Student: What is the target, and where does the binder sit on it?

Tutor: It is a DUF2591 domain-containing protein from Erwiniaceae. The site consists mostly of strands and loops, and a helical minibinder of 94 residues lies against it. All the structures and binding effects we discuss are computed, not measured.

Student: Here is the target sequence: MQTETVQTDELEGKALEWAVLKAIGGAWPKGAATTWDKAGYLINNLNIFLSSGGHKQMFIAYLDERAPSVGKTLPEAVYRAVVHASIGSWISVPVSILKA

And here is the starting binder: SLKKSEDDFDSIKKVIKILEKIAEESEDPEELEGIAGDLKDLNLLALKLRKFVKKLAKEDPENAEELKELADDIHDERVDTSELIKKVERKAHQ

Co-folded model of the target and the binder:
């Protein structure tokens, strides 16, 4: 399988969702159908702090009071924070997922 | 570990640079106040990381010199970030 190594902070969409599944080592709970359901599951089960700071351009997520991650939506910031904490700043992603 | 601490610091620096760029382009007082708040949160996080890194340097002789250099780099960033916070707050109140 062909992969590319990409920065966690640049992941989005399906590639980011794939990376989160790798980071949590499993599957989503039954009934977590939407992006928001999945993000809510992570927020509810992990030590995540969130800020938008009143600025209108991004969300900041902190996992375990450590490295910040950013996203244009709250789920994107949360997802990146989880991937960063478990895998790190760089992740190898299948090329087929990146094209999707 | 040394690598984890370096990655954490890199993440903090990246977000500070993004916020600085947004603040440079903003004329909205509410946006600027929000950015100042986020910078304060990041500055506190950097302080906690520096304290952790200094503790690691005492416990890891093999990496102690690199960890001390990292602590100094974090301190320098915090000084710059404190100045940035004041600048952003002043701009917000013009």

How do they meet?

Tutor: On the binder's first helix, I12, V15, I18 and L19 cover a patch that includes target M58, P68 and V70, while binder D8 and K14 form salt bridges with target R66 and D9. The second helix runs from target H55 past I60 and Y62 to E65. Each step makes a replacement in the template, meaning the best design so far.

Student: Tell me whether the K4R variant gains or loses affinity for the target.

Tutor: Neither; predicted affinity is about the same. K4, in the first helix, rests against the similarly charged target R66 and hydrogen-bonds to the backbone of target A85. Arginine keeps that bond, leans on A85 and also bonds to the backbone of target H84. Its positive charge is still near R66, which may be why little changes. The template keeps K4.

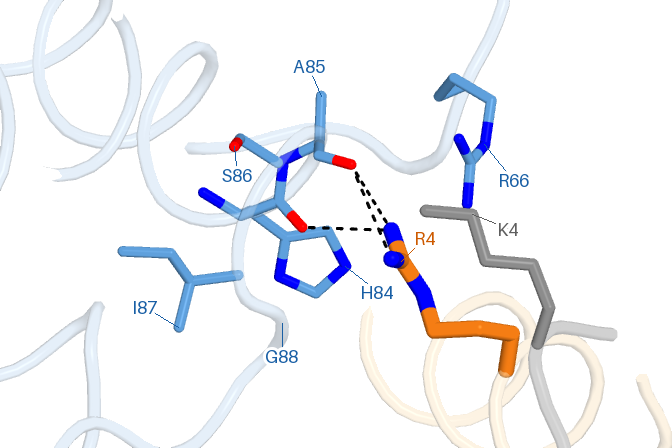
K4R near target R66, H84 and A85, with the old side chain in gray, the new one in orange and target residues in blue. These views use one predicted model apiece and draw its polar contacts as dashes; only those that persist from model to model count as bonds in the text.

Student: Is D28W a neutral change as far as binding goes?

Tutor: No, it's predicted to be very detrimental. D28 lies in a binder loop and has no lasting contact with the target, yet with tryptophan the binder cannot be placed reliably. The contacts don't explain this; perhaps aspartate supports the turn between the helices. D28 stays.

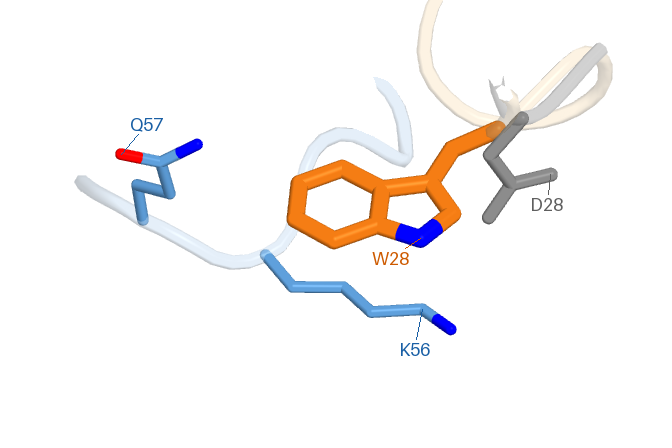
D28W laid onto the earlier design's pose, beside target K56 and Q57.

Student: Judge the L45M variant: does binding to the target drop?

Tutor: No, it holds steady in the prediction. L45, in the second helix, lies against target Y62 and R66. Methionine lies against Y62 and E65, while binder D41 gains contact with target F49 and binder K4 leaves R66. Either hydrophobic side chain seems adequate here, and the template keeps leucine.

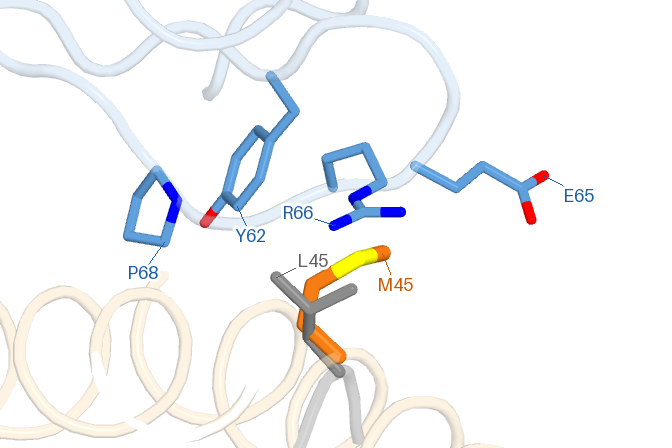
L45M with target Y62, E65, R66 and P68.

Student: If we swap in L19I, does the binder hold onto the target any differently?

Tutor: Yes, it is expected to lose hold. L19, in the first helix, touches target H55 and M58. Isoleucine retains only M58, although binder I22 now meets that methionine too. Branching closer to the backbone probably gives a poorer fit, so L19 remains.

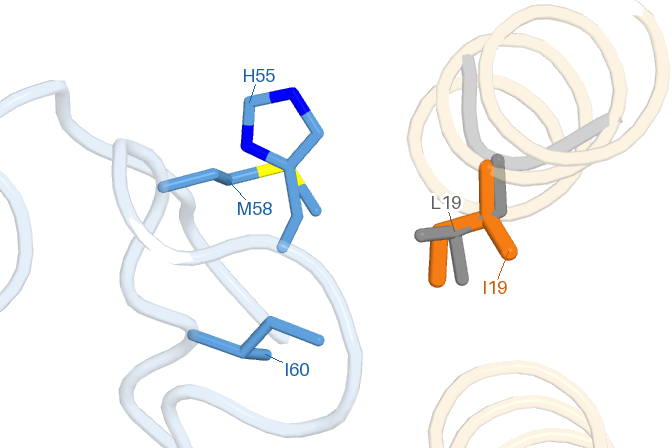
L19I with target H55, M58 and I60.

Student: Would E31L make the binder better?

Tutor: Probably not; it looks worse in the model. E31, in the second helix, rests on target H55 and hydrogen-bonds to target Q57. Leucine still touches H55 but cannot form that bond, and binder I22 loses its contact with Q57. This loop appears to prefer a polar partner. E31 stays.

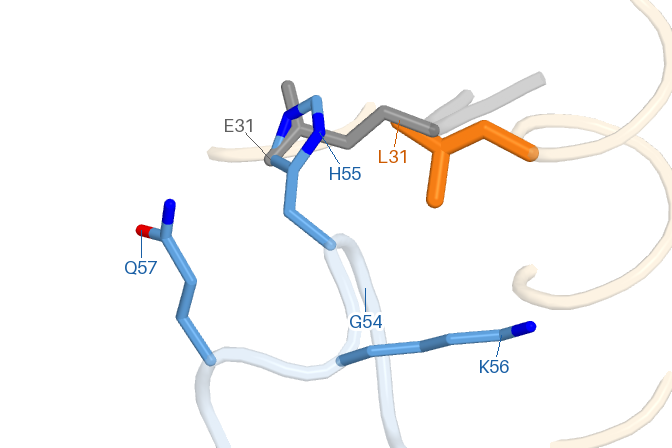
E31L beside target G54, H55, K56 and Q57.

Student: Which direction does binding move with S11A?

Tutor: Upward, by prediction. S11, in the first helix, hydrogen-bonds to target H84, whereas alanine only grazes target A67, P68 and H84. Elsewhere, binder D7 and D8 gain hydrogen bonds to target S89 and H84, and binder L45 meets A67. Alanine favors helices and has no hydroxyl to satisfy, which may help the helix settle here. A11 joins the template.

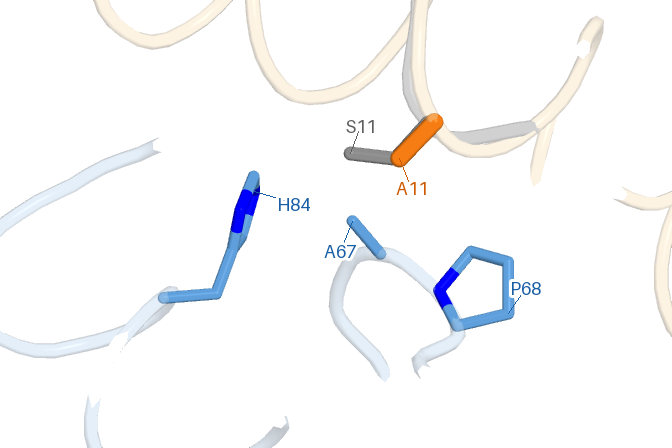
S11A with target A67, P68 and H84.

Student: Does the D38Q variant gain or lose affinity?

Tutor: It gains predicted affinity. D38, in the second helix, hydrogen-bonds to target S51 and H55 and touches target I60. Glutamine gives up those bonds and fits against target S52 and I60. A longer, neutral side chain is plausibly easier to bury beside an isoleucine. Binder D7 and D8 lose their recent hydrogen bonds, but D8 settles against target R66, and binder A11 against target A67 and P68. Binder K4 also no longer has its charge near R66. Q38 is carried forward.

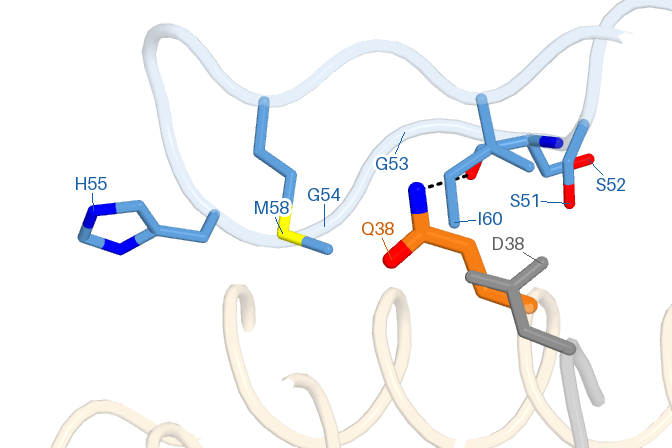
D38Q among target S51, S52, H55 and I60.

Student: Is G34K neutral for binding?

Tutor: No, the computed effect is strongly detrimental. G34, in the second helix, just brushes target G53 and G54. Lysine presses against them, while binder Q38 loses contact with target S52, and binder D41 with target S51. The added bulk probably props the helix away from the loop. The template keeps glycine.

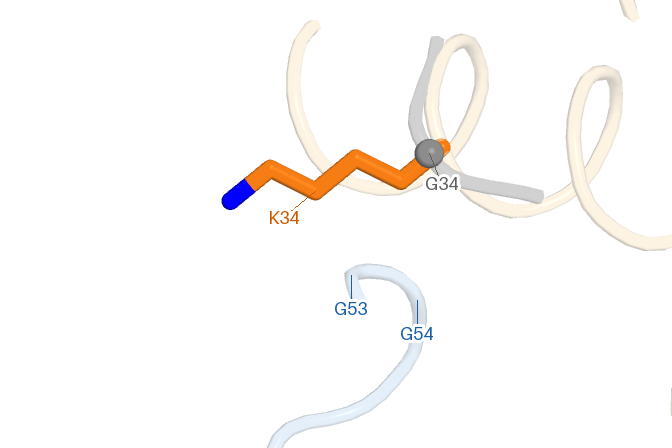
G34K beside target G53 and G54.

Student: Judge the D8K variant: what happens to binding?

Tutor: It is predicted to drop sharply. D8, in the first helix, lies against target R66 and A67 and forms a salt bridge with R66. With lysine, no dependable bound arrangement emerges. The likely reason is that attraction to the arginine becomes repulsion. D8 stays.

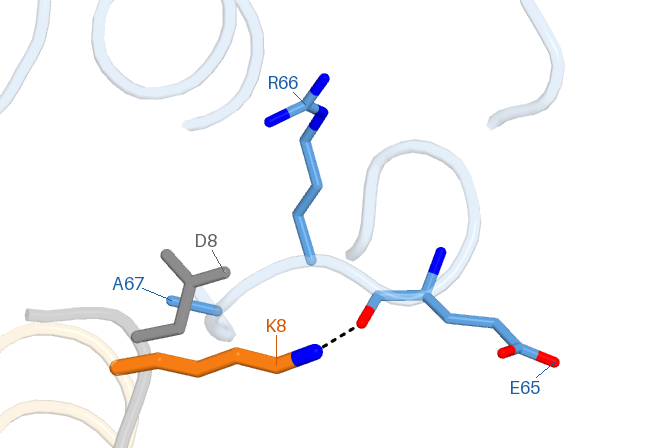
D8K with target E65, R66 and A67.

Student: With F52K swapped in, does the binder hold on any differently?

Tutor: Yes, it holds on better in the model. F52, in the second helix, has no stable contact with the target, and lysine only skims target D64, E65 and R66. It may benefit from the acidic residues nearby, or suit an exposed position better than phenylalanine, but no firm new contact accounts for the gain. K52 enters the template.

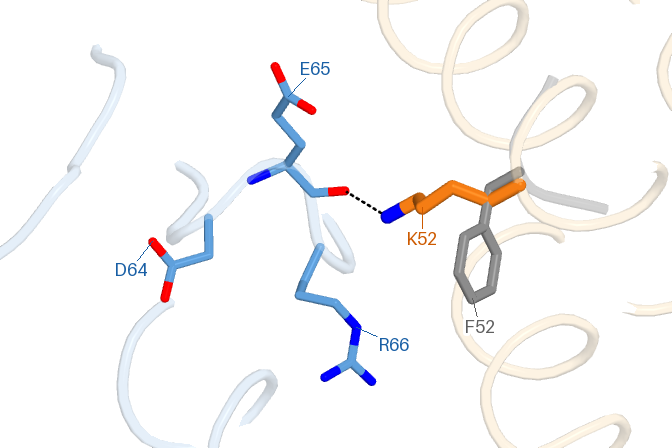
F52K near target D64, E65 and R66.

Student: Would G37N improve the binder?

Tutor: Probably not; predicted binding looks unchanged. Neither glycine nor asparagine at this second-helix position engages the target consistently, so there seems to be room for a side chain without any benefit from this one. The template stays as it is.

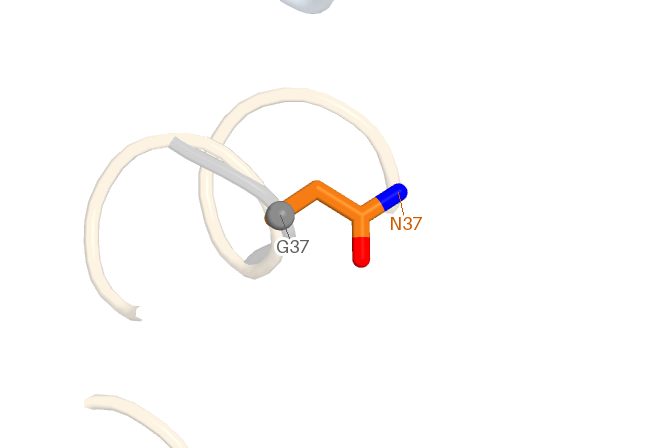
G37N, with no target residue close enough to be drawn.

Student: Which way does binding move with V79K?

Tutor: Nowhere; the prediction stays about flat. V79 belongs to the binder's third helix, and neither it nor lysine makes lasting contact with the target. The new charge is presumably too remote to matter, and valine is retained.

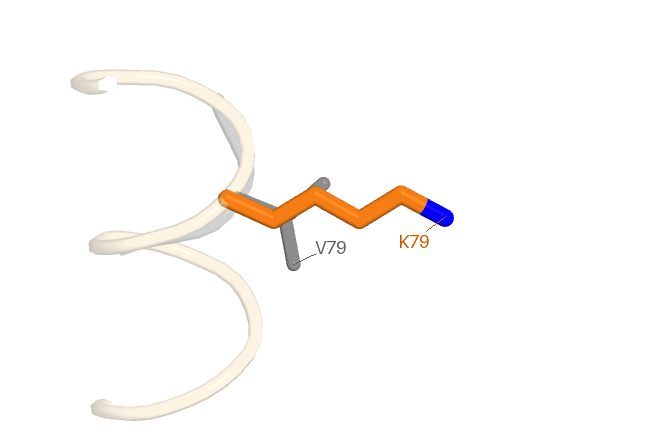
V79K, with no target residue within drawing range.

Student: Tell me whether K48E gains or loses affinity.

Tutor: It loses affinity, as computed. K48, in the second helix, rests against target E65 and forms a salt bridge with it. Glutamate still touches E65 but sets negative charge beside negative charge, which suggests that the charge pairing is what counts. K48 stays.

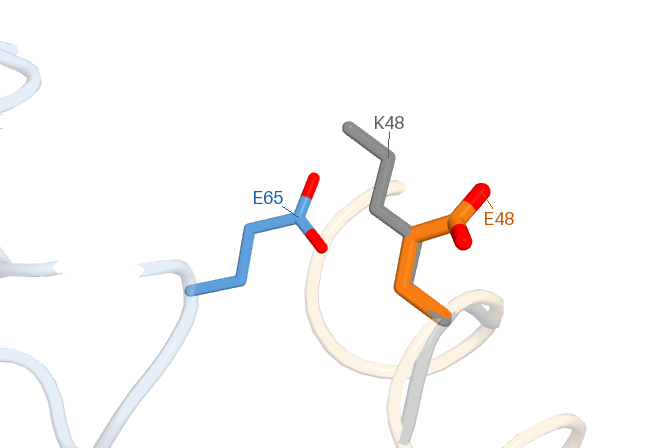
K48E beside target E65.

Student: Is L45E a neutral replacement?

Tutor: No, it's expected to harm binding greatly. In the present template, L45 nestles against target Y62, E65 and P68. Glutamate keeps only Y62. Binder L42 gains contact with that tyrosine, but binder D8 and A11 lose contacts along target R66 and A67. Since methionine is tolerated in the earlier step, the trouble is probably a negative charge on a nonpolar patch next to E65. L45 remains.

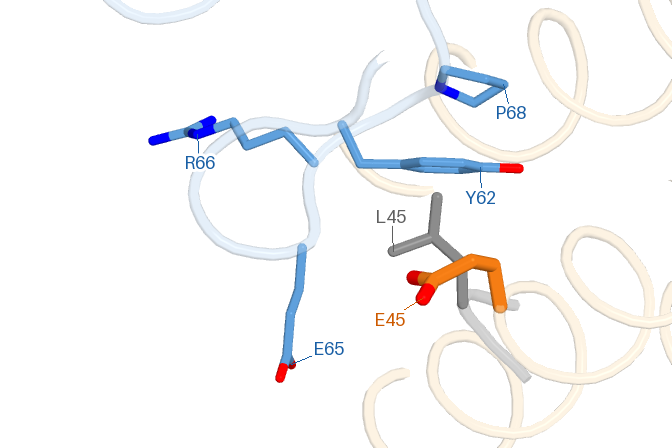
L45E with target Y62, E65, R66 and P68.

Student: Judge D41S: how does binding respond?

Tutor: It drops in the prediction. D41, in the second helix, touches target F49 and S51 and hydrogen-bonds to S51. Serine retains only F49, and binder Q38 loses its bond to the S51 backbone. Serine may be too short to sustain this polar network, so the template keeps D41.

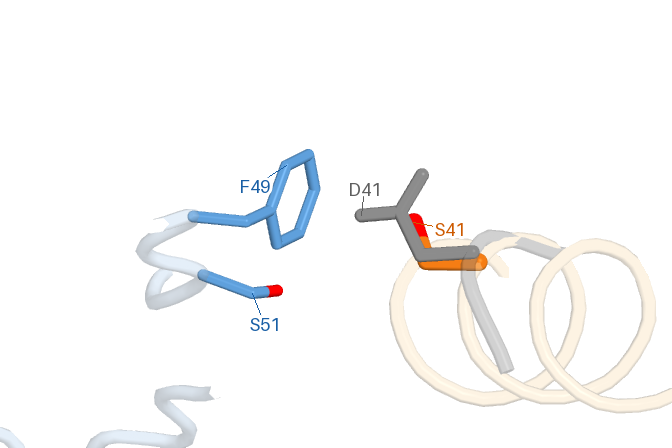
D41S with target F49 and S51.

Student: If we swap in Q38D, does the hold on the target change?

Tutor: Yes, the modelled hold is far weaker. In this template, Q38 hydrogen-bonds to the backbone of target S51 and G53 and lies against S51, S52 and I60. Aspartate returns to bonding with target S51 and H55, still touching I60. Some earlier contacts reappear, including binder I35 with H55, but binder D8 and A11 lose contacts at target R66 and A67. Both directions of this replacement favor glutamine, perhaps because it affects how both helices sit. Q38 stays.

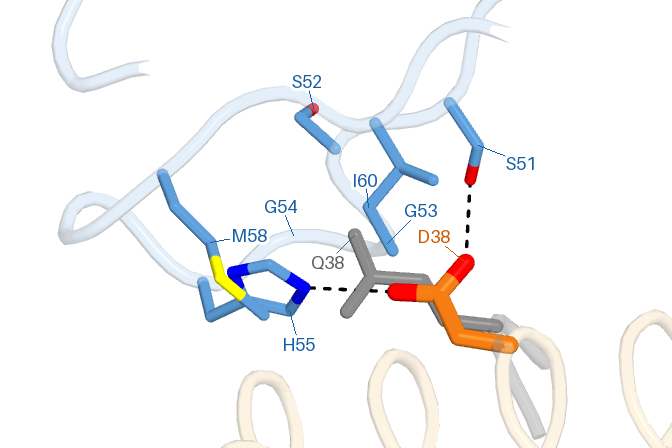
Q38D among target S51, S52, G53, H55 and I60.

Student: Would L19Y make the binder better?

Tutor: Probably not; predicted binding looks much worse. L19 now rests on target M58 and I60. Tyrosine keeps both and reaches target G53, hydrogen-bonding to its backbone. Along the same helix, though, A11 loses its packing against target A67 and P68, and binder D8 trades its bond to the A67 backbone for one to target H84. The large ring may lever the helix out of place. L19 stays.

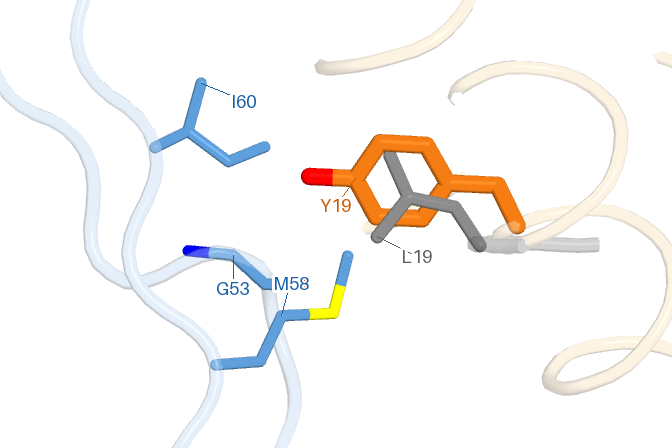
L19Y with target G53, M58 and I60.

Student: Which design comes out best overall?

Tutor: The template carrying S11A, D38Q and F52K. It is predicted to bind far better than the start, and its interface is modelled with confidence.

Its sequence is: SLKKSEDDFDAIKKVIKILEKIAEESEDPEELEGIAGQLKDLNLLALKLRKKVKKLAKEDPENAEELKELADDIHDERVDTSELIKKVERKAHQ

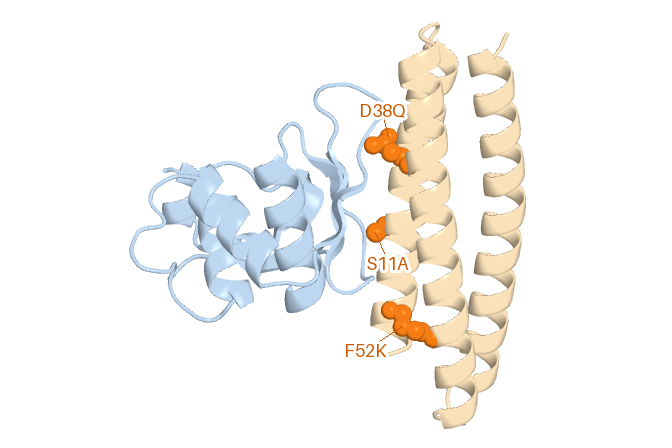
The whole final complex, with the target in pale blue, the binder in pale orange and the side chains that differ from the start as orange spheres.

Student: So what does this target want from a binder?

Tutor: The predictions favor a hydrophobic face, with binder I12, V15, I18, L19, I22, L42 and L45 covering target M58, I60, Y62, P68 and V70. Binder position 19 prefers leucine to isoleucine or tyrosine, position 45 accepts leucine or methionine, and position 11 does better with alanine than serine.

Around that face, they favor matched charges: binder D8 against target R66, binder K48 against target E65, and lysine at binder position 52 nearby. Binder K14 also pairs with target D9, though no step tests it. Along target S51 to H55, they favor binder Q38 and D41 for hydrogen bonding, a polar E31, and the small G34.

The things to avoid, by these predictions, are reversed charges at binder positions 8 and 48, acidic side chains at 38 and 45, added bulk at 19 and 34, and tryptophan in the binder's loop at 28.